Nanobody mutations against an N-terminal domain-containing protein

A lysine projects from a strand of the target, an N-terminal domain-containing protein, just where the starting nanobody's CDR1 and CDR2 loops converge. All structures and binding changes here are computed predictions, not measurements.

Target: MTNEEIIQNEKKVLGMGEFEPLHTFQKWKEMGFKVKKGEHAVTCTKLWKPKAKKFTDENGEEKVENNFFLAKAYLFKLNQVERINQNAEPLMN

Starting nanobody: QVQLQESGGGLVQPGGSLRLSCAASGTIFIFYFMGWYRQAPGKERELVASIMASGMTDYAESVEGRFTISRDNVKNTLYLQMNSLKPEDTAMYYCRDEFDNSWGQGTQVTVSS

The predicted pose of the binder on its target:
Amino acid sequence: MTNEEIIQNEKKVLGMGEFEPLHTFQKWKEMGFKVKKGEHAVTCTKLWKPKAKKFTDENGEEKVENNFFLAKAYLFKLNQVERINQNAEPLMN
Amino acid sequence: QVQLQESGGGLVQPGGSLRLSCAASGTIFIFYFMGWYRQAPGKERELVASIMASGMTDYAESVEGRFTISRDNVKNTLYLQMNSLKPEDTAMYYCRDEFDNSWGQGTQVTVSS
């Protein structure tokens, strides 16, 4: 079960629409939003988080393996966030 | 504030079964993401099982296949069915509301011959 599927199932329980966004604090921040002061998560669940692991295969080549683990995550709706607006530049490549 | 009260603990022989209950009062929506934890004497409290609002479950490796977490949303009650009990399962068992991190008072499970 993917994180998107986990979140969609949580939205069903909350009676939210299919396209209504529901994200972690960190995901909102990555999208250019911040949670308003005083807002509390509408729910929480467990979501898969990656843990990259390097190893050497039987041919001596270095490989990267992504291990995933479930961790608690609090979720917020669109009406609980505001744009991190203004011309404060995020780091550009 | 949610109030949580565990029951169903007791003394049981190895290989036996028990069903723990956790009754919730106060706020129904908080009950959706719940967990069972346990603490043996001299050890840290550890997660045993959790159940999310969607019905997704997560089990500690040591109990997977033997324990089953479930809930009854009509009765606002969380359950832990414990089968094939071992002496290592002896502990105080607590339910927890994972949203607000509230704890119950605990119920003792003792597995001994």

Numbering is sequential along each chain and follows no antibody scheme. The lysine, target Lys46, forms a salt bridge with binder Asp58, hydrogen-bonds to binder Ser50 and lies against binder Phe33, Met52 and Met56. CDR2 also reaches the target helix carrying Ile6, Asn9 and Glu10, while CDR3 makes backbone hydrogen bonds to target Lys72 and Tyr74. Every mutation is in the binder. Each mutant is made from and compared with the baseline, the best design so far.

Ser50Gln, Met52Val, Ser54Arg and Asn101Asp together rank far worse. In the baseline, the three CDR2 residues engage target Asn9, Glu10, Thr45 and Lys46, and Asn101 in CDR3 hydrogen-bonds to target Lys72. The new charges look complementary to target Glu10 and Lys72, but the mutant has no reliable pose to show whether they pair.

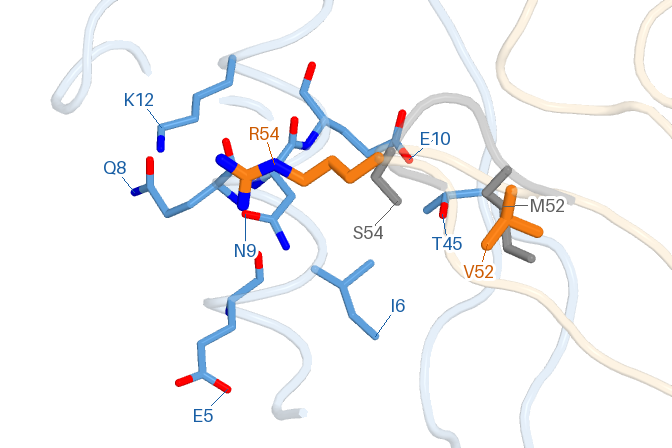
Ser54Arg and Met52Val are overlaid on the baseline pose, old side chains gray and new ones orange, with target residues including Asn9, Glu10 and Thr45 in blue. Dashes in these pictures mark polar contacts in a single prediction; the description keeps to bonds found in a majority of the models.

With Ser54Arg and Phe99Leu, computed binding goes down sharply. Binder Ser54 hydrogen-bonds to target Glu10, and Phe99 in CDR3 rests on target Ala41, Thr43, Cys44 and Tyr74. The new contacts are uncertain. Arginine may crowd the helix, or leucine may cover the patch less well than a flat ring.

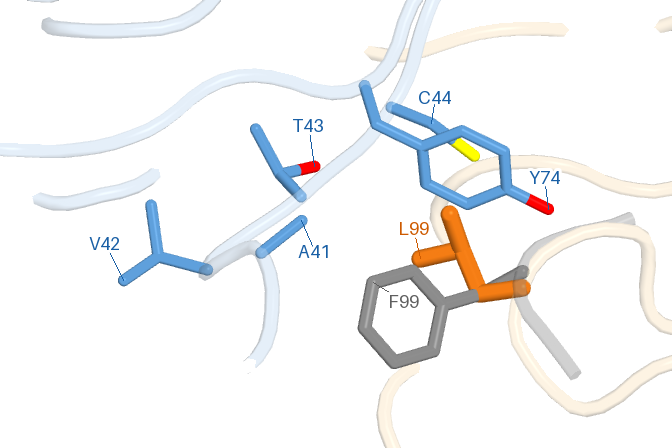
Phe99Leu is overlaid on the baseline pose beside target Ala41, Thr43, Cys44 and Tyr74.

The mutant carrying Phe33Leu and Asp58Glu is predicted to bind better. In CDR1, Leu33 keeps the ring's contacts with target Cys44, Thr45 and Lys46 and adds Lys72. Binder Glu58, one methylene longer than aspartate, retains the salt bridge to target Lys46 and reaches target Leu70. Elsewhere, binder Tyr32 settles against target Thr43, while CDR2 gives up Ser50's hydrogen bond, Met52's contact with target Thr45 and Ser54's backbone bond to target Glu10. The added packing plausibly outweighs these losses, though neither mutation is tested alone. Both enter the baseline.

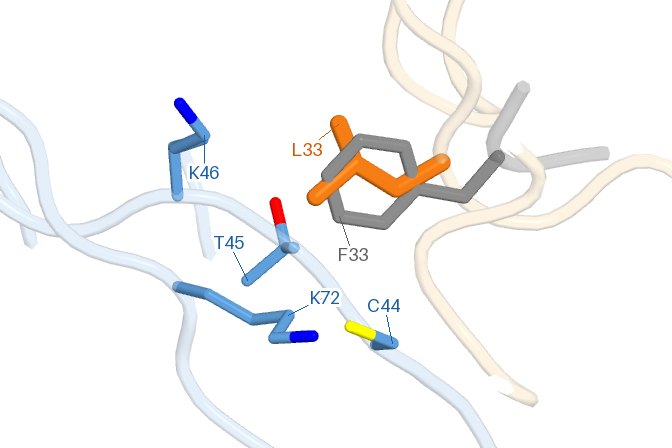
Phe33Leu is shown with target Cys44, Thr45, Lys46 and Lys72.

Met52Ile, Ala53Leu, Ser54Gln and Met56Asp, all in CDR2, come out far behind in the prediction. Beforehand, this stretch touches target Lys46, Met1, Ile6 and Asn9, with binder Ala53 grazing the helix. No dependable placement emerges afterward. One possible cost is the aspartate's charge where methionine lies against the nonpolar target Met1 and Ile6.

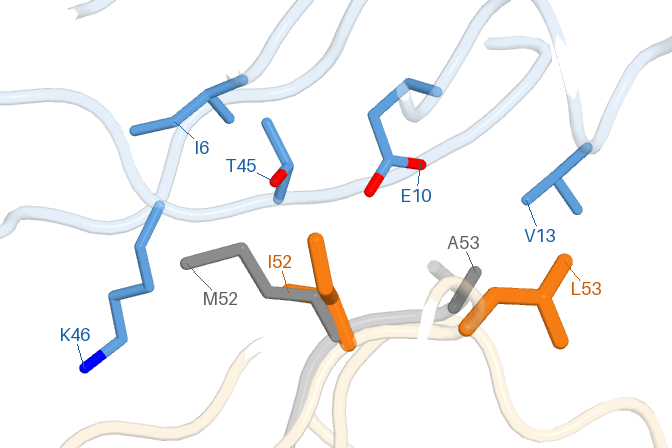
Ala53Leu and Met52Ile are drawn on the baseline pose near target Glu10, Val13, Thr45 and Lys46.

Leu33Tyr, Ser50Arg, Ser54Asp and Arg96Lys are predicted to destabilize the complex greatly. With the mutant's pose unresolved, the baseline suggests charge conflicts: Arg50 would approach target Lys46, and Asp54 would lie near target Glu10. Binder Lys96 preserves an existing positive charge near target Lys72, and tyrosine needs more room against the strands than leucine.

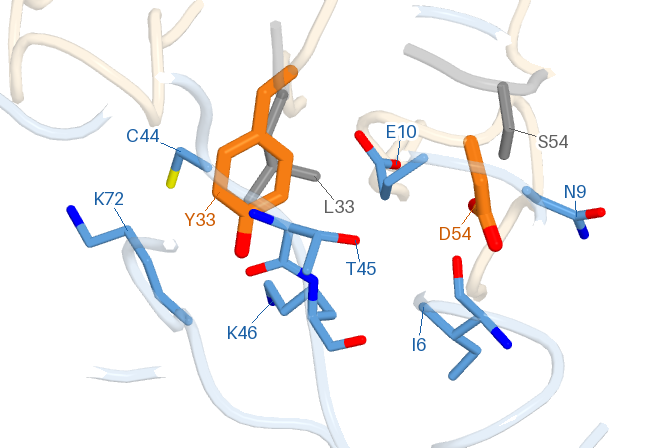
Leu33Tyr and Ser54Asp appear on the baseline pose with target Asn9, Glu10, Cys44 and Lys46.

Pairing Arg96Pro with Glu98Gln in CDR3 ranks far worse. Removing the arginine should ease repulsion from target Lys72, but glutamine cannot keep binder Glu98's salt bridge to that lysine. Proline may also distort the loop that makes backbone hydrogen bonds to target Lys72 and Tyr74. The modelled complex is too uncertain to separate these effects.

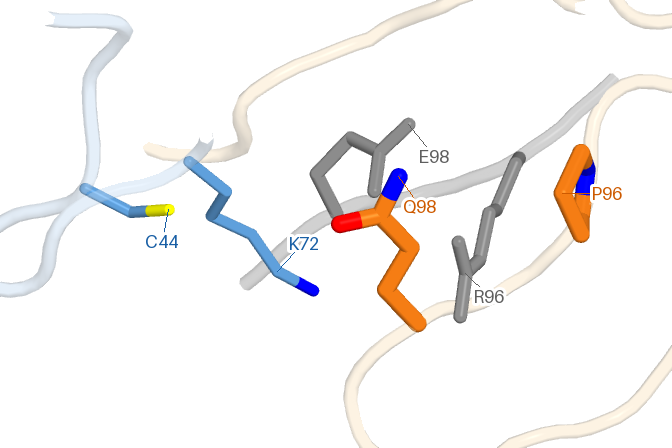
Glu98Gln and Arg96Pro are laid on the baseline pose beside target Cys44 and Lys72.

Computed binding drops steeply for Tyr32Arg, Leu33Val, Ser54Lys and Glu98His. The original CDR1 pair covers the target strand from Thr43 to Lys46, Ser54 meets target Asn9, and Glu98 pairs with target Lys72. No trustworthy new contacts emerge, but adding basic residues while removing an acid probably suits this lysine-bearing surface poorly.

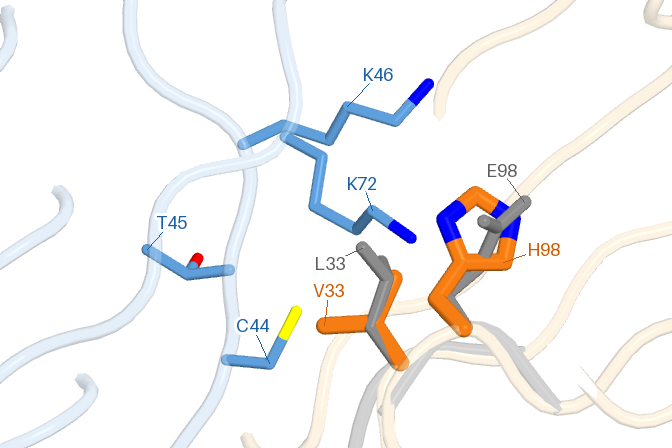
Leu33Val and Glu98His are overlaid on the baseline pose with target Cys44, Thr45, Lys46 and Lys72.

A mutant combining Ser54His, Met56Leu, Glu58Asp and Phe99Asp is predicted to bind much worse and cannot be placed with confidence. The CDR2 mutations alter residues touching target Met1, Ile6, Asn9, Lys46 and Leu70. Aspartate at binder position 58 already forms a salt bridge in the starting design, so a likelier liability is the small, charged Asp99 replacing a ring against target Ala41 and Tyr74.

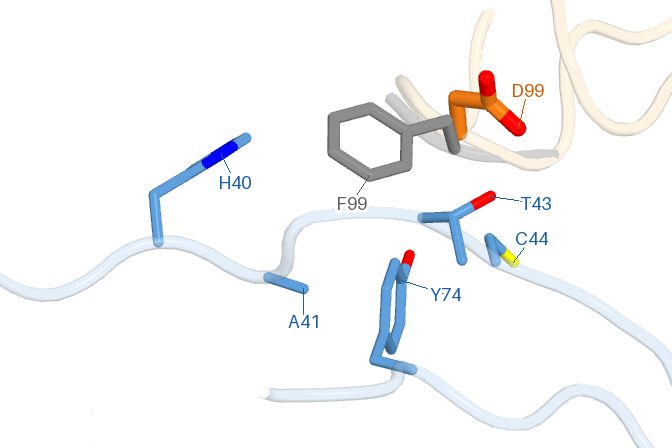
Phe99Asp is drawn on the baseline pose among target His40, Ala41, Thr43, Cys44 and Tyr74.

Met52Ala, Ala53Ile, Phe99Tyr and Asn101Glu come out ahead in the prediction. Binder Tyr99 keeps the ring's packing and the backbone bond to target Tyr74, while its hydroxyl allows a new hydrogen bond to the backbone of target Ala41. Binder Glu101 turns a hydrogen bond with target Lys72 into a salt bridge as binder Glu98 loses its own, so the lysine exchanges partners.

In CDR2, Ala52 leaves target Lys46 and only brushes target Glu10 and Thr45, while the larger Ile53 makes hydrophobic contact with target Val13. Binder Ser54 regains a hydrogen bond to target Glu10, and binder Met56 again lies against target Lys46. The gain cannot be assigned to one mutation, and all four join the baseline.

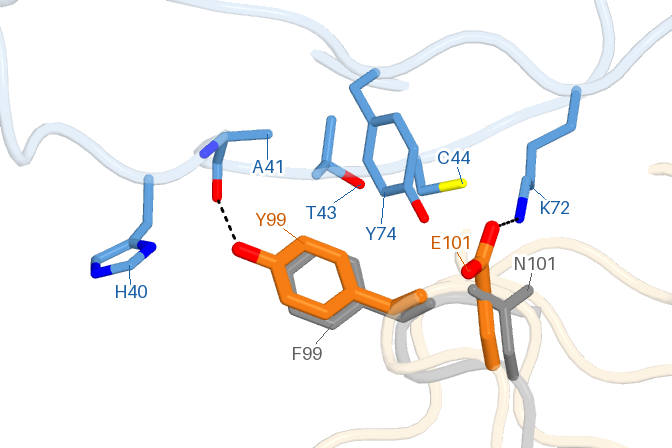
Phe99Tyr and Asn101Glu are shown with target Ala41, Thr43, Cys44, Lys72 and Tyr74.

Leu33Gly, Ser50Asp, Tyr99Phe and Glu101Asp rank far below this baseline. Glycine removes the side chain spanning target Cys44 to Lys46, phenylalanine lacks the hydroxyl for target Ala41, and Asp101 has less reach toward target Lys72. An acid at binder position 50 might attract target Lys46, but any benefit appears insufficient, and no convincing pose results.

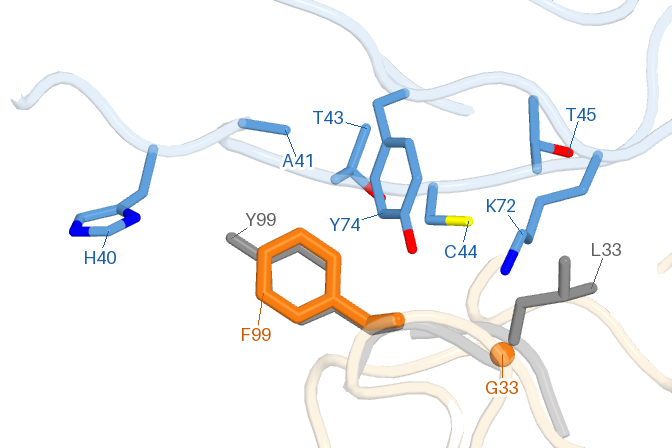
Tyr99Phe and Leu33Gly appear on the baseline pose near target Ala41, Cys44, Thr45 and Tyr74.

Tyr32Asn with Glu58Thr sends computed binding far down. Binder Tyr32 normally leans on target Thr43, while Glu58 bridges to target Lys46 and touches target Leu70. Both replacements are shorter, and threonine is uncharged. Lost packing and charge pairing are reasonable explanations, although the mutant's geometry is undetermined.

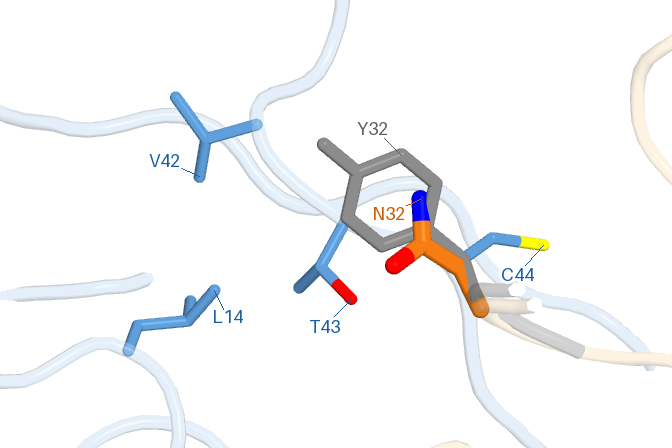
Tyr32Asn is laid on the baseline pose beside target Leu14, Val42, Thr43 and Cys44.

Phe29Ala and Ile30Thr leave computed binding about the same. Neither CDR1 position holds a consistent contact with the target before or after, which probably explains why trimming these hydrophobic side chains matters so little. The baseline is unchanged.

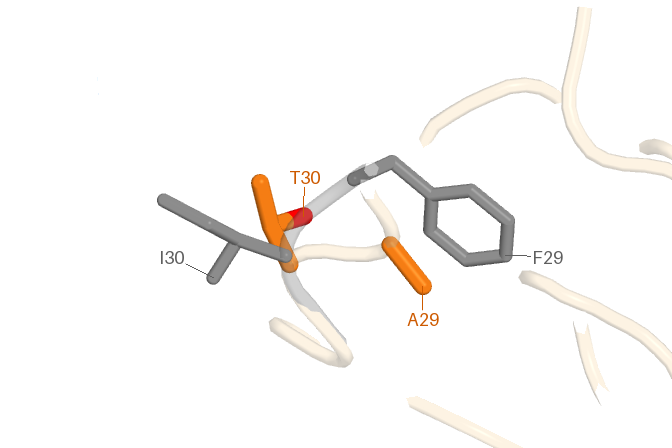
Phe29Ala and Ile30Thr are shown with no target residue near enough to draw.

Together, Met56Arg, Glu58Lys, Tyr99Phe and Glu101Gly are predicted to destabilize the complex severely. They remove the acids paired with target Lys46 and Lys72, along with the hydroxyl directed at target Ala41. The new arrangement is unclear, but positive charges at binder positions 56 and 58 would be expected to repel target Lys46, which both original residues touch.

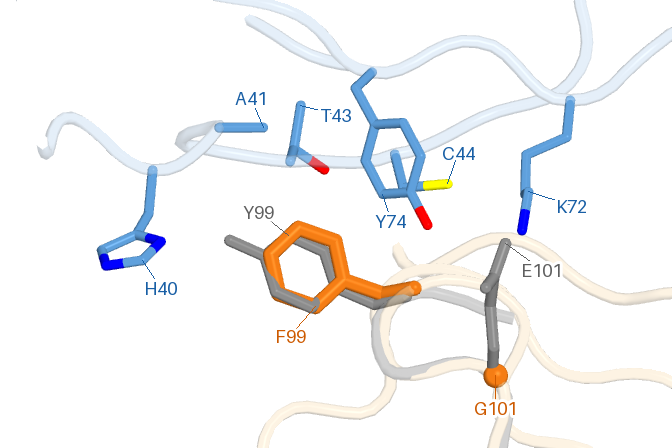
Tyr99Phe and Glu101Gly are overlaid on the baseline pose with target Ala41, Lys72 and Tyr74.

Ile53Leu plus Ser54Ala ranks roughly level with the baseline. Binder Leu53 retains the contact with target Val13 and extends to target Leu14. Ala54 loses the serine hydroxyl, yet sits against target Asn9 and Glu10 and makes a backbone hydrogen bond to the latter. These exchanges seem to balance, and neither mutation is carried forward.

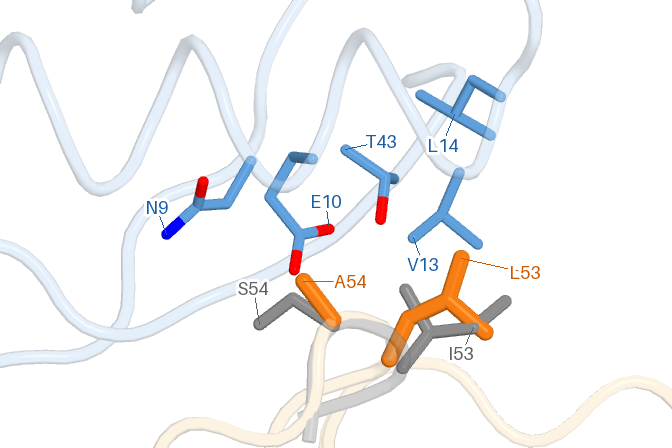
Ser54Ala and Ile53Leu are shown with target Asn9, Glu10, Val13 and Leu14.

The prediction puts Tyr32Glu, Ser50Glu, Glu58Tyr and Glu98Met far behind. The binder loses its ring against target Thr43 and the acid paired with target Lys46, and a new acid at position 50 does not rescue the set. Methionine could in principle keep binder Glu98's backbone bonds to target Lys72 and Tyr74, but without a reliable pose its role is unexplained.

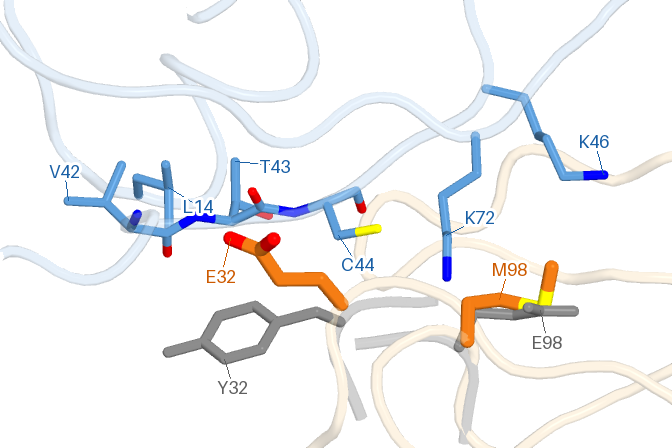
Tyr32Glu and Glu98Met are drawn on the baseline pose near target Thr43, Cys44, Lys46 and Lys72.

With Ala52Leu, Ile53Gln, Ser54Thr and Tyr99Gly, the nanobody is predicted to bind far worse, and its placement is uncertain. Glycine deletes the ring covering target Ala41, Thr43, Cys44 and Tyr74 and may loosen CDR3. In CDR2, polar glutamine replaces the hydrophobic partner of target Val13, while both neighbors grow beside target Glu10. Either loop could contribute.

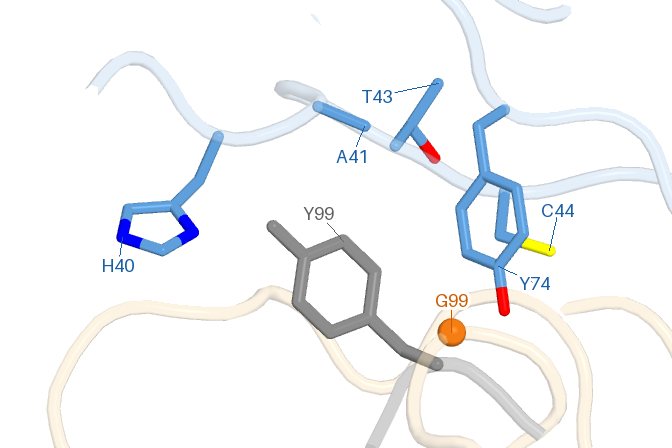
Tyr99Gly is shown with target His40, Ala41, Thr43, Cys44 and Tyr74.

The best design overall carries Phe33Leu, Met52Ala, Ala53Ile, Asp58Glu, Phe99Tyr and Asn101Glu. It ranks far better than the start, and its interface is predicted with confidence.

Final nanobody: QVQLQESGGGLVQPGGSLRLSCAASGTIFIFYLMGWYRQAPGKERELVASIAISGMTEYAESVEGRFTISRDNVKNTLYLQMNSLKPEDTAMYYCRDEYDESWGQGTQVTVSS

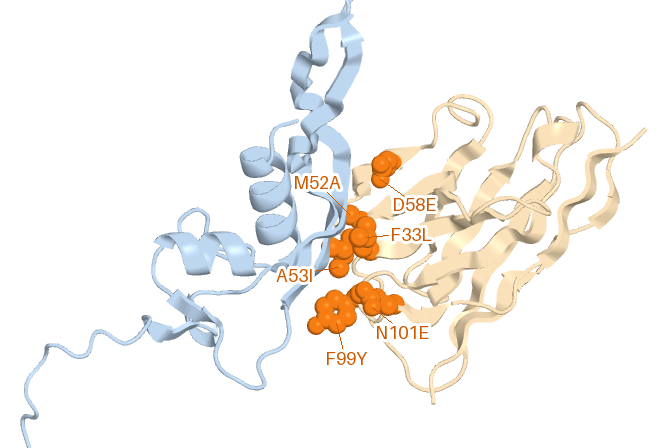
The whole final complex shows the target in pale blue and the binder in pale orange, with side chains that differ from the start as orange spheres.

The predictions favor a binder that offers acids to the target's lysines: glutamate at position 58 for target Lys46 and at 101 for target Lys72. Across the strands they favor an aromatic ring at binder position 99, where tyrosine also bonds to the backbone of target Ala41, supported by binder Tyr32, Leu33 and the backbone hydrogen bonds of positions 98 and 99. Toward the helix, the favored binder has alanine at 52, isoleucine or leucine at 53 for target Val13, a small serine or alanine at 54, and methionine at 56. Binder positions 29 and 30 tolerate smaller side chains.

The predictions disfavor combinations that add positive charge near the target's lysines, remove their acidic partners, enlarge binder residue 54 or strip the ring from binder position 32 or 99. Because every mutant changes several residues, these preferences are inferred from combinations.